Designing a minibinder against a Leptospira short-chain dehydrogenase/reductase

The binder covers a largely hydrophobic surface of this Leptospira oxidoreductase, made of an exposed strand edge and the helices on either side. One binder strand pairs with that edge, while the binder's helix rests against a target helix.

Target sequence: MKTNSEPNNLLAIVTGSSKGIGKAISEFLISEGYRVIGISRTKPKSTLLENSPLYRHVVLDLSDTKEIRLRLSNILKEEPPLKILVNNAGFGNFSPHEEIPFEELEKMLTVNFVSPILITKLFLRDLKKMEVGSFKFTRSRH

Starting binder, 66 residues: MSKPAEFDVEVDPDTGVIVADVEVPNDDDGDEEVPRPLILIAADGDDEEAEELALRLFRIILSAAS

In silico complex, binder last:
Amino acid sequence: MKTNSEPNNLLAIVTGSSKGIGKAISEFLISEGYRVIGISRTKPKSTLLENSPLYRHVVLDLSDTKEIRLRLSNILKEEPPLKILVNNAGFGNFSPHEEIPFEELEKMLTVNFVSPILITKLFLRDLKKMEVGSFKFTRSRH
Amino acid sequence: MSKPAEFDVEVDPDTGVIVADVEVPNDDDGDEEVPRPLILIAADGDDEEAEELALRLFRIILSAAS
């Protein structure tokens, strides 16, 4: 008999969570007892996620890096310790031959590259606040 | 030759973070986007548990990408 996982009081953040890989990961993580914050422009169509008290959806445009900083910093203050980050969001055609307005190209590069880097930096900063106790600098002497 | 799906797992010794980089081959017609999830897991001094979690996430990614 599968026991429902007790909430483990750990946070996971999943970008691109409304469909595909991000949705599947979010569903798995709530089944394991994680608090999951899904980030995408649209909510997922999943009764499992919609009915779970462990899932919170944040509607956010990942091309808006200022709002990413604000929203995620506030979320990290209110949520359990951040354990898992899944940078999965992305879109667009990487072909340089399409007639893509520059603004669209800039948005695509921000969502696919800049914002994952920003979110990763926030994750690492939050990890330091959790005082990872085994963090020791080891170097060879010369 | 053909490029298999790759799942590289490393532990950053400075932070204790497990980084899993997933590369799924794009074999449909060569013009589609390739999903490239980047997974970071705080190990909390239990590297074995965190690595097992990364592997389970990898299997989910492969299943969802096919």
């Amino acid at each position: 008999m599968k026991t429902n996982s007790e909430p483990n009081n750990l946070l996971a953040i999943v970008t691109g969570s409304s469909k595909g890989i991000g949705k599947a990961i979010s569903e798995f993580l709530i089944s394991e007892g994680y608090r999951v914050i899904g980030i995408s422009r649209t909510k997922p169509k999943s009764t499992l996620l919609e009915n779970s008290p462990l899932y919170r959806h944040v509607v956010l445009d990942l091309s808006d890096t200022k709002e990413i900083r604000l929203r995620l910093s506030n979320i990290l203050k209110e949520e359990p310790p951040l354990k898992i980050l899944v940078n999965n969001a992305g879109f667009g055609n990487f072909s340089p031959h399409e007639e893509i307005p520059f603004e669209e190209l800039e948005k695509m590069l921000t969502v696919n590259f800049v914002s994952p880097i920003l979110i990763t930096k926030l994750f690492l900063r939050d990890l330091k606040k959790m005082e990872v106790g085994s963090f020791k600098f080891t170097r060879s002497r010369h | 030759m053909s490029k298999p799906a790759e799942f590289d797992v490393e532990v950053d010794p400075d932070t204790g973070v497990i980084v899993a980089d997933v590369e799924v081959p794009n074999d449909d017609d060569g013009d589609e986007e390739v999903p490239r999830p980047l997974i970071l897991i705080a190990a909390d001094g239990d590297d074995e548990e965190a690595e097992e979690l990364a592997l389970r996430l990898f299997r989910i990614i492969l299943s969802a990408a096919s």

All structures and binding outcomes here come from a model's assessment of predicted interfaces, not from measurement. Each trial alters the template, meaning the best design so far, and is compared with it.

1. What does L57I do in the binder's helix? Result: It is predicted to be neutral, and the template stays. Leucine lies against target F28 and L29, while isoleucine meets I25 and F28 in a shifted pose. One hydrophobic contact seems to substitute for another.

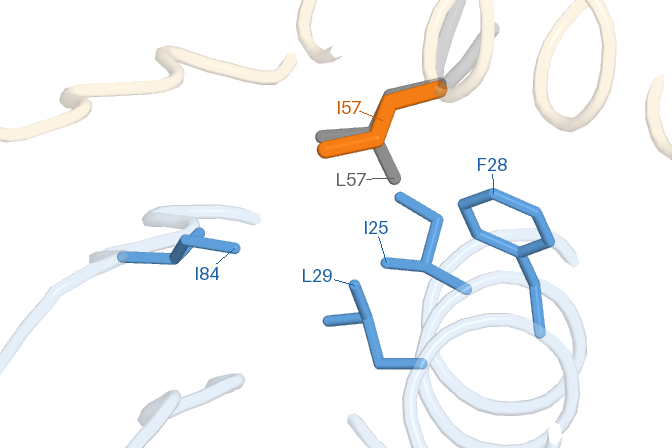
L57I beside target I25, F28, L29 and I84, with the old side chain gray, the new one orange and target residues blue. The close-ups each come from a single predicted structure, whose polar contacts are dashed; some don't hold up in repeat predictions, and the text doesn't count them.

2. How does the loop change P35T fare? Result: It ranks about level and is not kept. Threonine touches target I21 just as proline does, so this contact does not appear to need the ring.

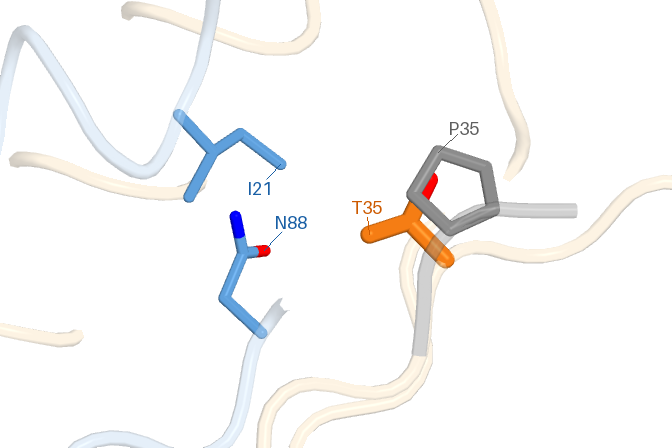
P35T with target I21 and N88.

3. What follows from D44G, in a binder loop? Result: The variant is expected to be a far weaker binder and is dropped. Aspartate forms a salt bridge with target K83; with glycine, the model finds no reliable placement for the binder. Lost charge pairing is a likely cause, perhaps with added loop flexibility.

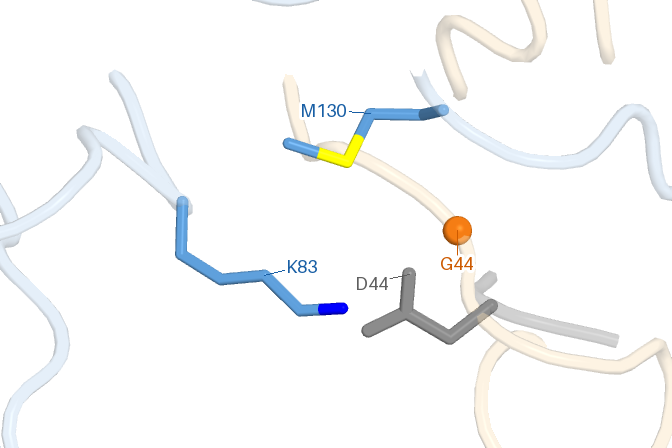
D44G with target K83 and M130.

4. What about V9I + I18V, in the binder's first two strands? Result: The pair ranks higher and becomes the template. Neither position touches the target consistently, before or after. The pose shifts, but the contacts do not explain the gain.

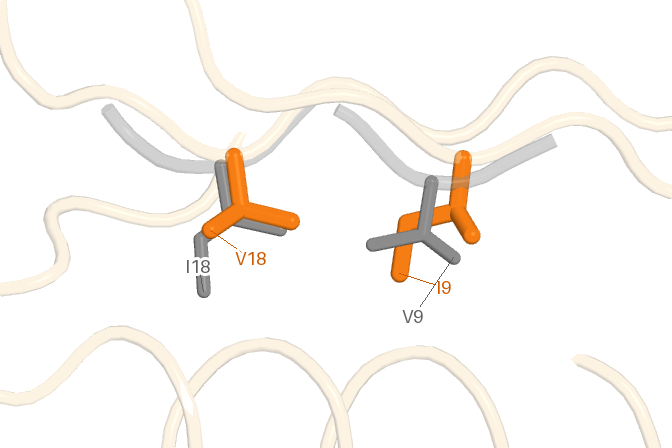
V9I + I18V, with no target residue close enough to draw.

5. How does the binder respond to D44E + I61P + A64G? Result: It is far less likely to bind, by the model, and the set is discarded. In the template, D44 pairs with target K83, I61 meets I21 and I25, and A64 meets I21. The variant has no dependable pose. Glutamate keeps the charge, while proline and glycine both tend to destabilize helices, but the effects cannot be separated.

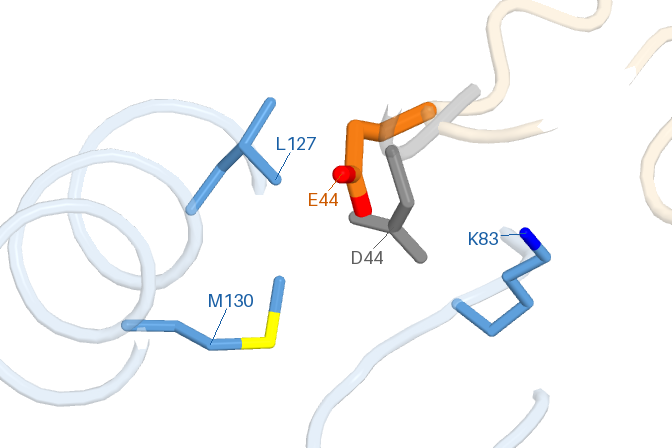
D44E, laid onto the earlier design's pose, with target K83, L127 and M130.

6. What is the effect of L53K, in the helix? Result: It is predicted to be deleterious and is not kept. Leucine sits against target I84, whereas lysine only grazes Y34. Binder I41 also loses contact with target K83. A flexible, charged side chain probably suits this hydrophobic spot poorly.

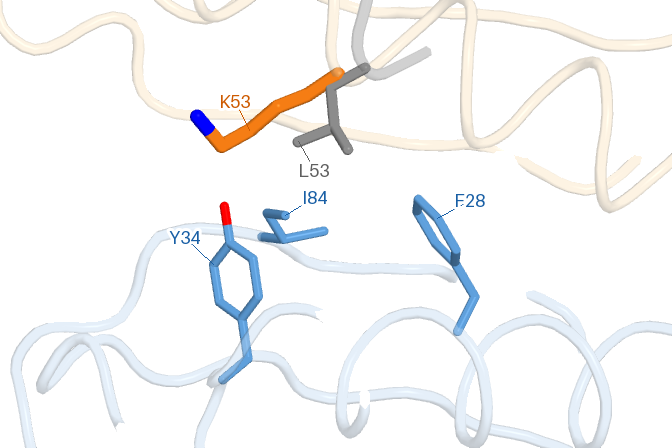
L53K with target F28, Y34 and I84.

7. Where does P37V, in the pairing strand, leave the design? Result: It is expected to be a stronger binder and becomes the template. Proline only brushes target I21, N87 and N88, while valine settles against N88, although binder I41 loses its contact with target K83. The firmer contact and valine's preference for strands may both help.

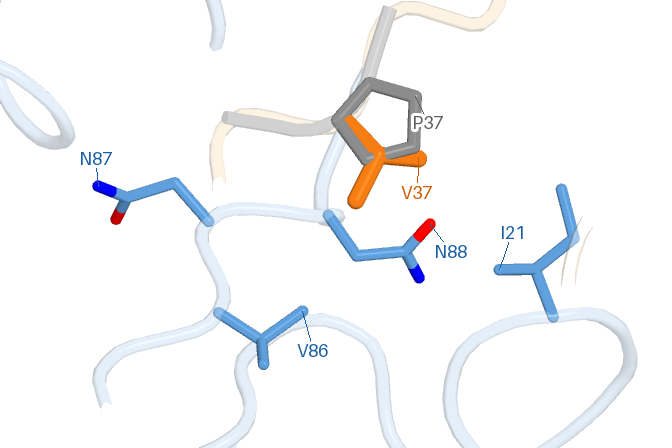
P37V with target I21, V86, N87 and N88.

8. What happens with L53F + L57A in the helix? Result: The pair ranks lower, so the template stands. Phenylalanine keeps target I84 and adds F28, L29 and Y34, but alanine loses L29 and scarcely reaches F28. The pose shifts, bringing binder A65 against target I21 and breaking the salt bridge from binder D44 to target K83. These losses may outweigh the added packing.

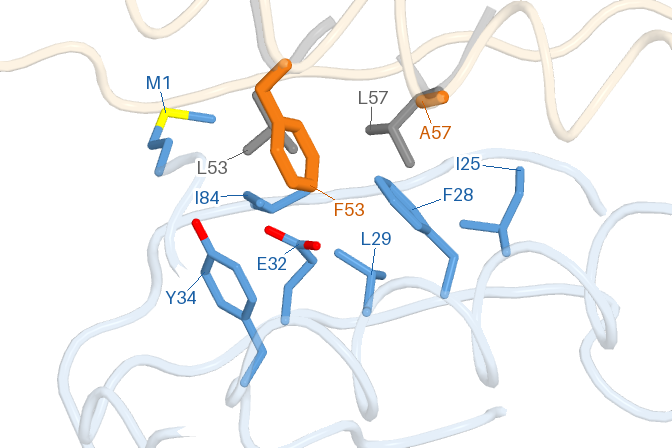
L53F + L57A with target F28, L29, Y34, I84 and neighbors.

9. How does L53H + R56A + L57R fare? Result: The set is predicted to be strongly deleterious and is dropped. The original helix residues cover target F28, L29 and I84, and R56 forms a salt bridge with target E32. The variant cannot be placed with confidence, plausibly because polar groups replace both leucines while that bridge is removed.

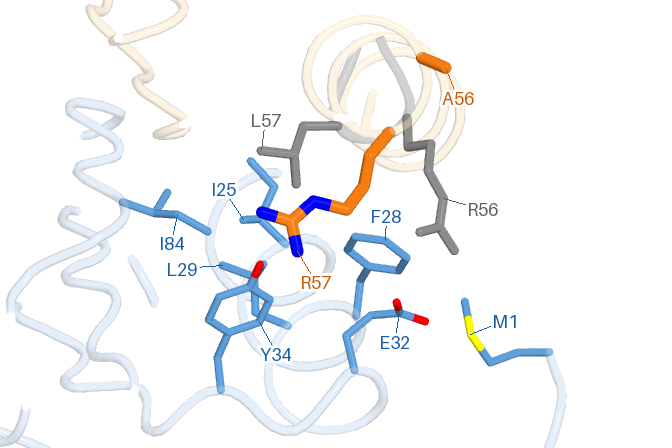
L57R + R56A, laid onto the earlier design's pose, near target F28, L29, E32 and I84.

10. What comes of L40T + R56Y, in the pairing strand and helix? Result: The ranking is about the same, and neither is kept. Threonine retains the backbone hydrogen bond to target L85 and the contact with F123, but stops packing against L85. Tyrosine keeps target F28 without the E32 salt bridge, which thus seems dispensable here. Elsewhere, the binder gains contacts with target L124 and I21 and loses others with V86 and L29.

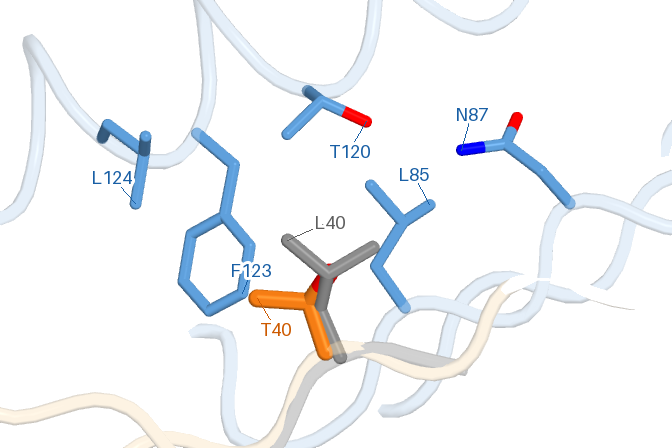
L40T with target L85, N87, T120, F123 and L124.

11. What does I60V do in the helix? Result: It is predicted to be neutral, leaving the template unchanged. Valine reaches the same target residues as isoleucine, A24, I25 and F28, so the extra carbon appears unnecessary.

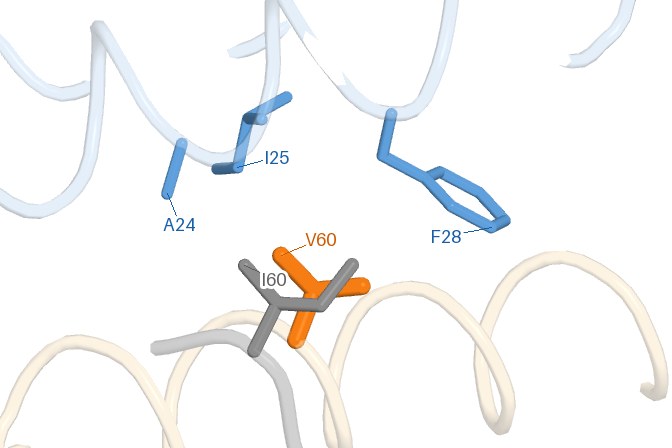
I60V with target A24, I25 and F28.

12. How does E33T + L53F + I61A compare? Result: The variant is less likely to bind, by the model, and is set aside. Loop residue 33 loses a faint contact with target G92. In a shifted pose, phenylalanine adds target F28, L29, E32 and Y34 to I84, while binder L57 loses L29. Alanine gives up target I25 and hardly touches I21, though binder A65 now reaches I21. Again, extra contacts at 53 come without an overall gain.

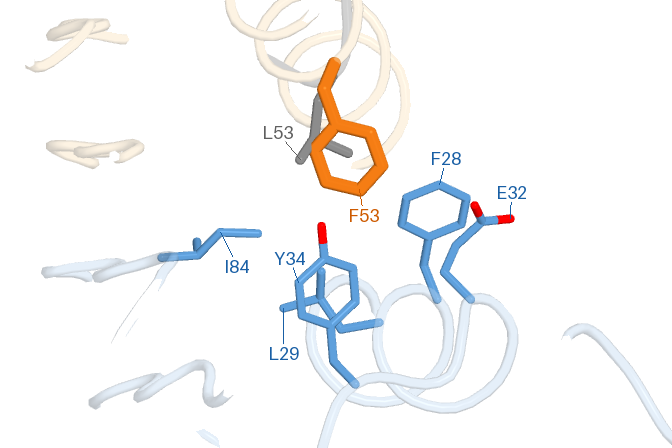
L53F with target F28, L29, E32, Y34 and I84.

13. What about I39L + I61M + A64Y? Result: The variant is expected to be a much weaker binder and is dropped. Strand residue 39 still meets target V86. In the helix, methionine keeps target I25 but loses I21, and tyrosine covers G20 as well as I21. The pose shifts, and binder V24 comes against target I21. The ring may be too bulky for alanine's place, though no change is isolated.

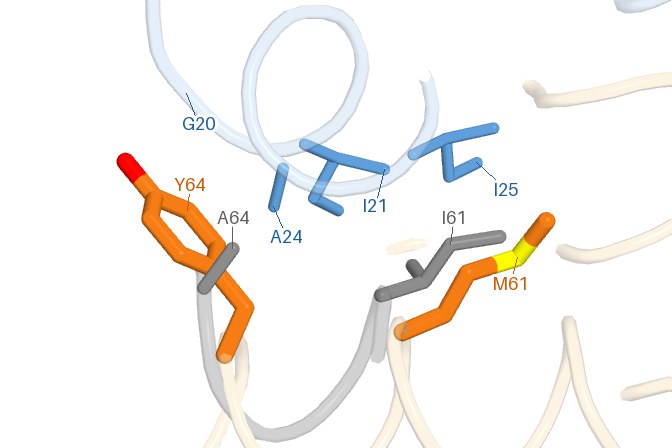
A64Y + I61M with target G20, I21, A24 and I25.

14. What is the effect of V17I + L38Q + I60V? Result: The set is predicted to be beneficial and becomes the template. Strand residue 17 moves from target F123 to L127 and K128, while 38 keeps its backbone hydrogen bond to N87 and 60 keeps its contacts. In the shifted pose, binder T15 gains target K128, binder L40 trades F123 for L127, binder I41 trades I84 for K83, and binder I39 leaves V86. The new seating may explain the gain, which belongs to the set as a whole.

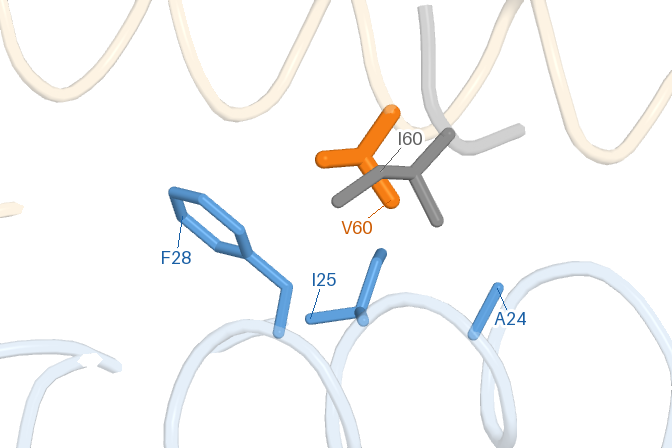
I60V with target A24, I25 and F28.

15. What follows from I17V + V24I? Result: The pair ranks about level and is not kept. Valine at 17 still reaches target L127 and K128, suggesting that these contacts do not require isoleucine. At loop position 24, valine's contact with target I21 fades to a light touch with isoleucine.

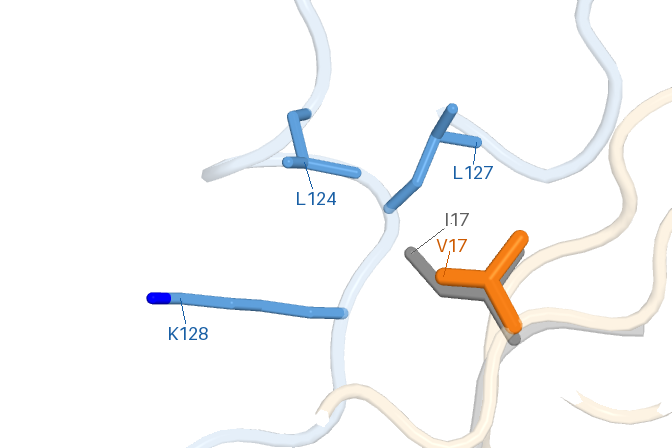
I17V with target L124, L127 and K128.

16. How does I41Y + L57V fare? Result: It ranks far lower, and the template stays. Strand residue 41 moves from target K83 to I84, and helix residue 57 keeps F28 but trades L29 for I25. As the pose shifts, binder L40 loses target L127, despite new contacts with V86 and K83 elsewhere. Isoleucine at 57 makes the same trade harmlessly in trial 1, so the bulky tyrosine or valine's smaller size may be responsible.

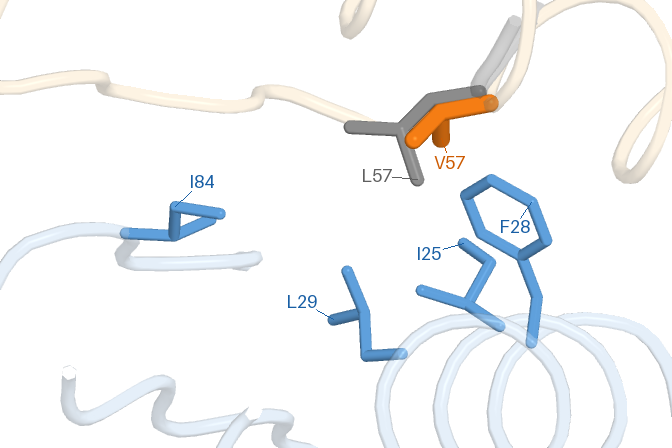
L57V with target I25, F28, L29 and I84.

17. What happens with V24A + D44A + A64D? Result: The variant is much less likely to bind, by the model, and is discarded. Residue 24 loses target I21, and 44 loses both the K83 salt bridge and M130. Aspartate at 64 meets target G20, I21 and A24 and hydrogen-bonds to the I21 backbone, but puts a charge against a nonpolar patch. The pose shifts, undoing the contacts of binder T15 with target K128 and binder L40 with target L127. The lost bridge probably contributes, given trial 3.

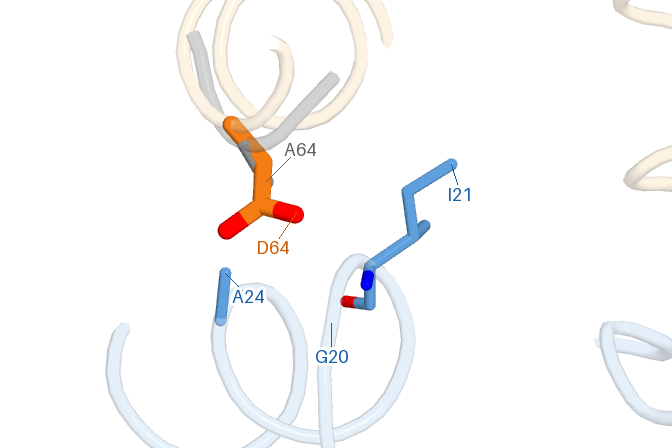
A64D with target G20, I21 and A24.

The best design comes from trial 14 and carries V9I + V17I + I18V + P37V + L38Q + I60V. It ranks far higher than the start, and its predicted interface is confident.

Final binder: MSKPAEFDIEVDPDTGIVVADVEVPNDDDGDEEVPRVQILIAADGDDEEAEELALRLFRVILSAAS

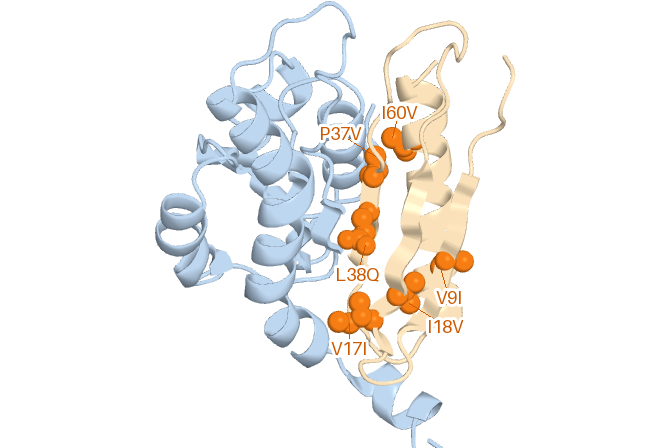
The final complex, with the target pale blue, the binder pale orange and side chains that differ from the start as orange spheres.

What does this target want from a binder? The predictions favor a strand whose backbone at binder positions 38, 40 and 42 pairs with target N87, L85 and K83, with valine at 37 against target N88. They favor aspartate at binder 44 opposite target K83: every variant replacing it ranks far lower, though only glycine is tried alone. Isoleucine or valine at binder 17 suits target L127 and K128.

Along the binder's helix, the model prefers aliphatic side chains: leucine at 53 against target I84, leucine or isoleucine at 57 against F28, valine or isoleucine at 60 against A24, I25 and F28, and isoleucine at 61 and alanine at 64 against I21. The salt bridge from binder R56 to target E32 appears optional. Avoid lysine at binder 53. Combined changes also caution against charges at 57 or 64, aromatic rings at 41, 53 or 64, alanine at 57 or 61, and proline or glycine within the helix.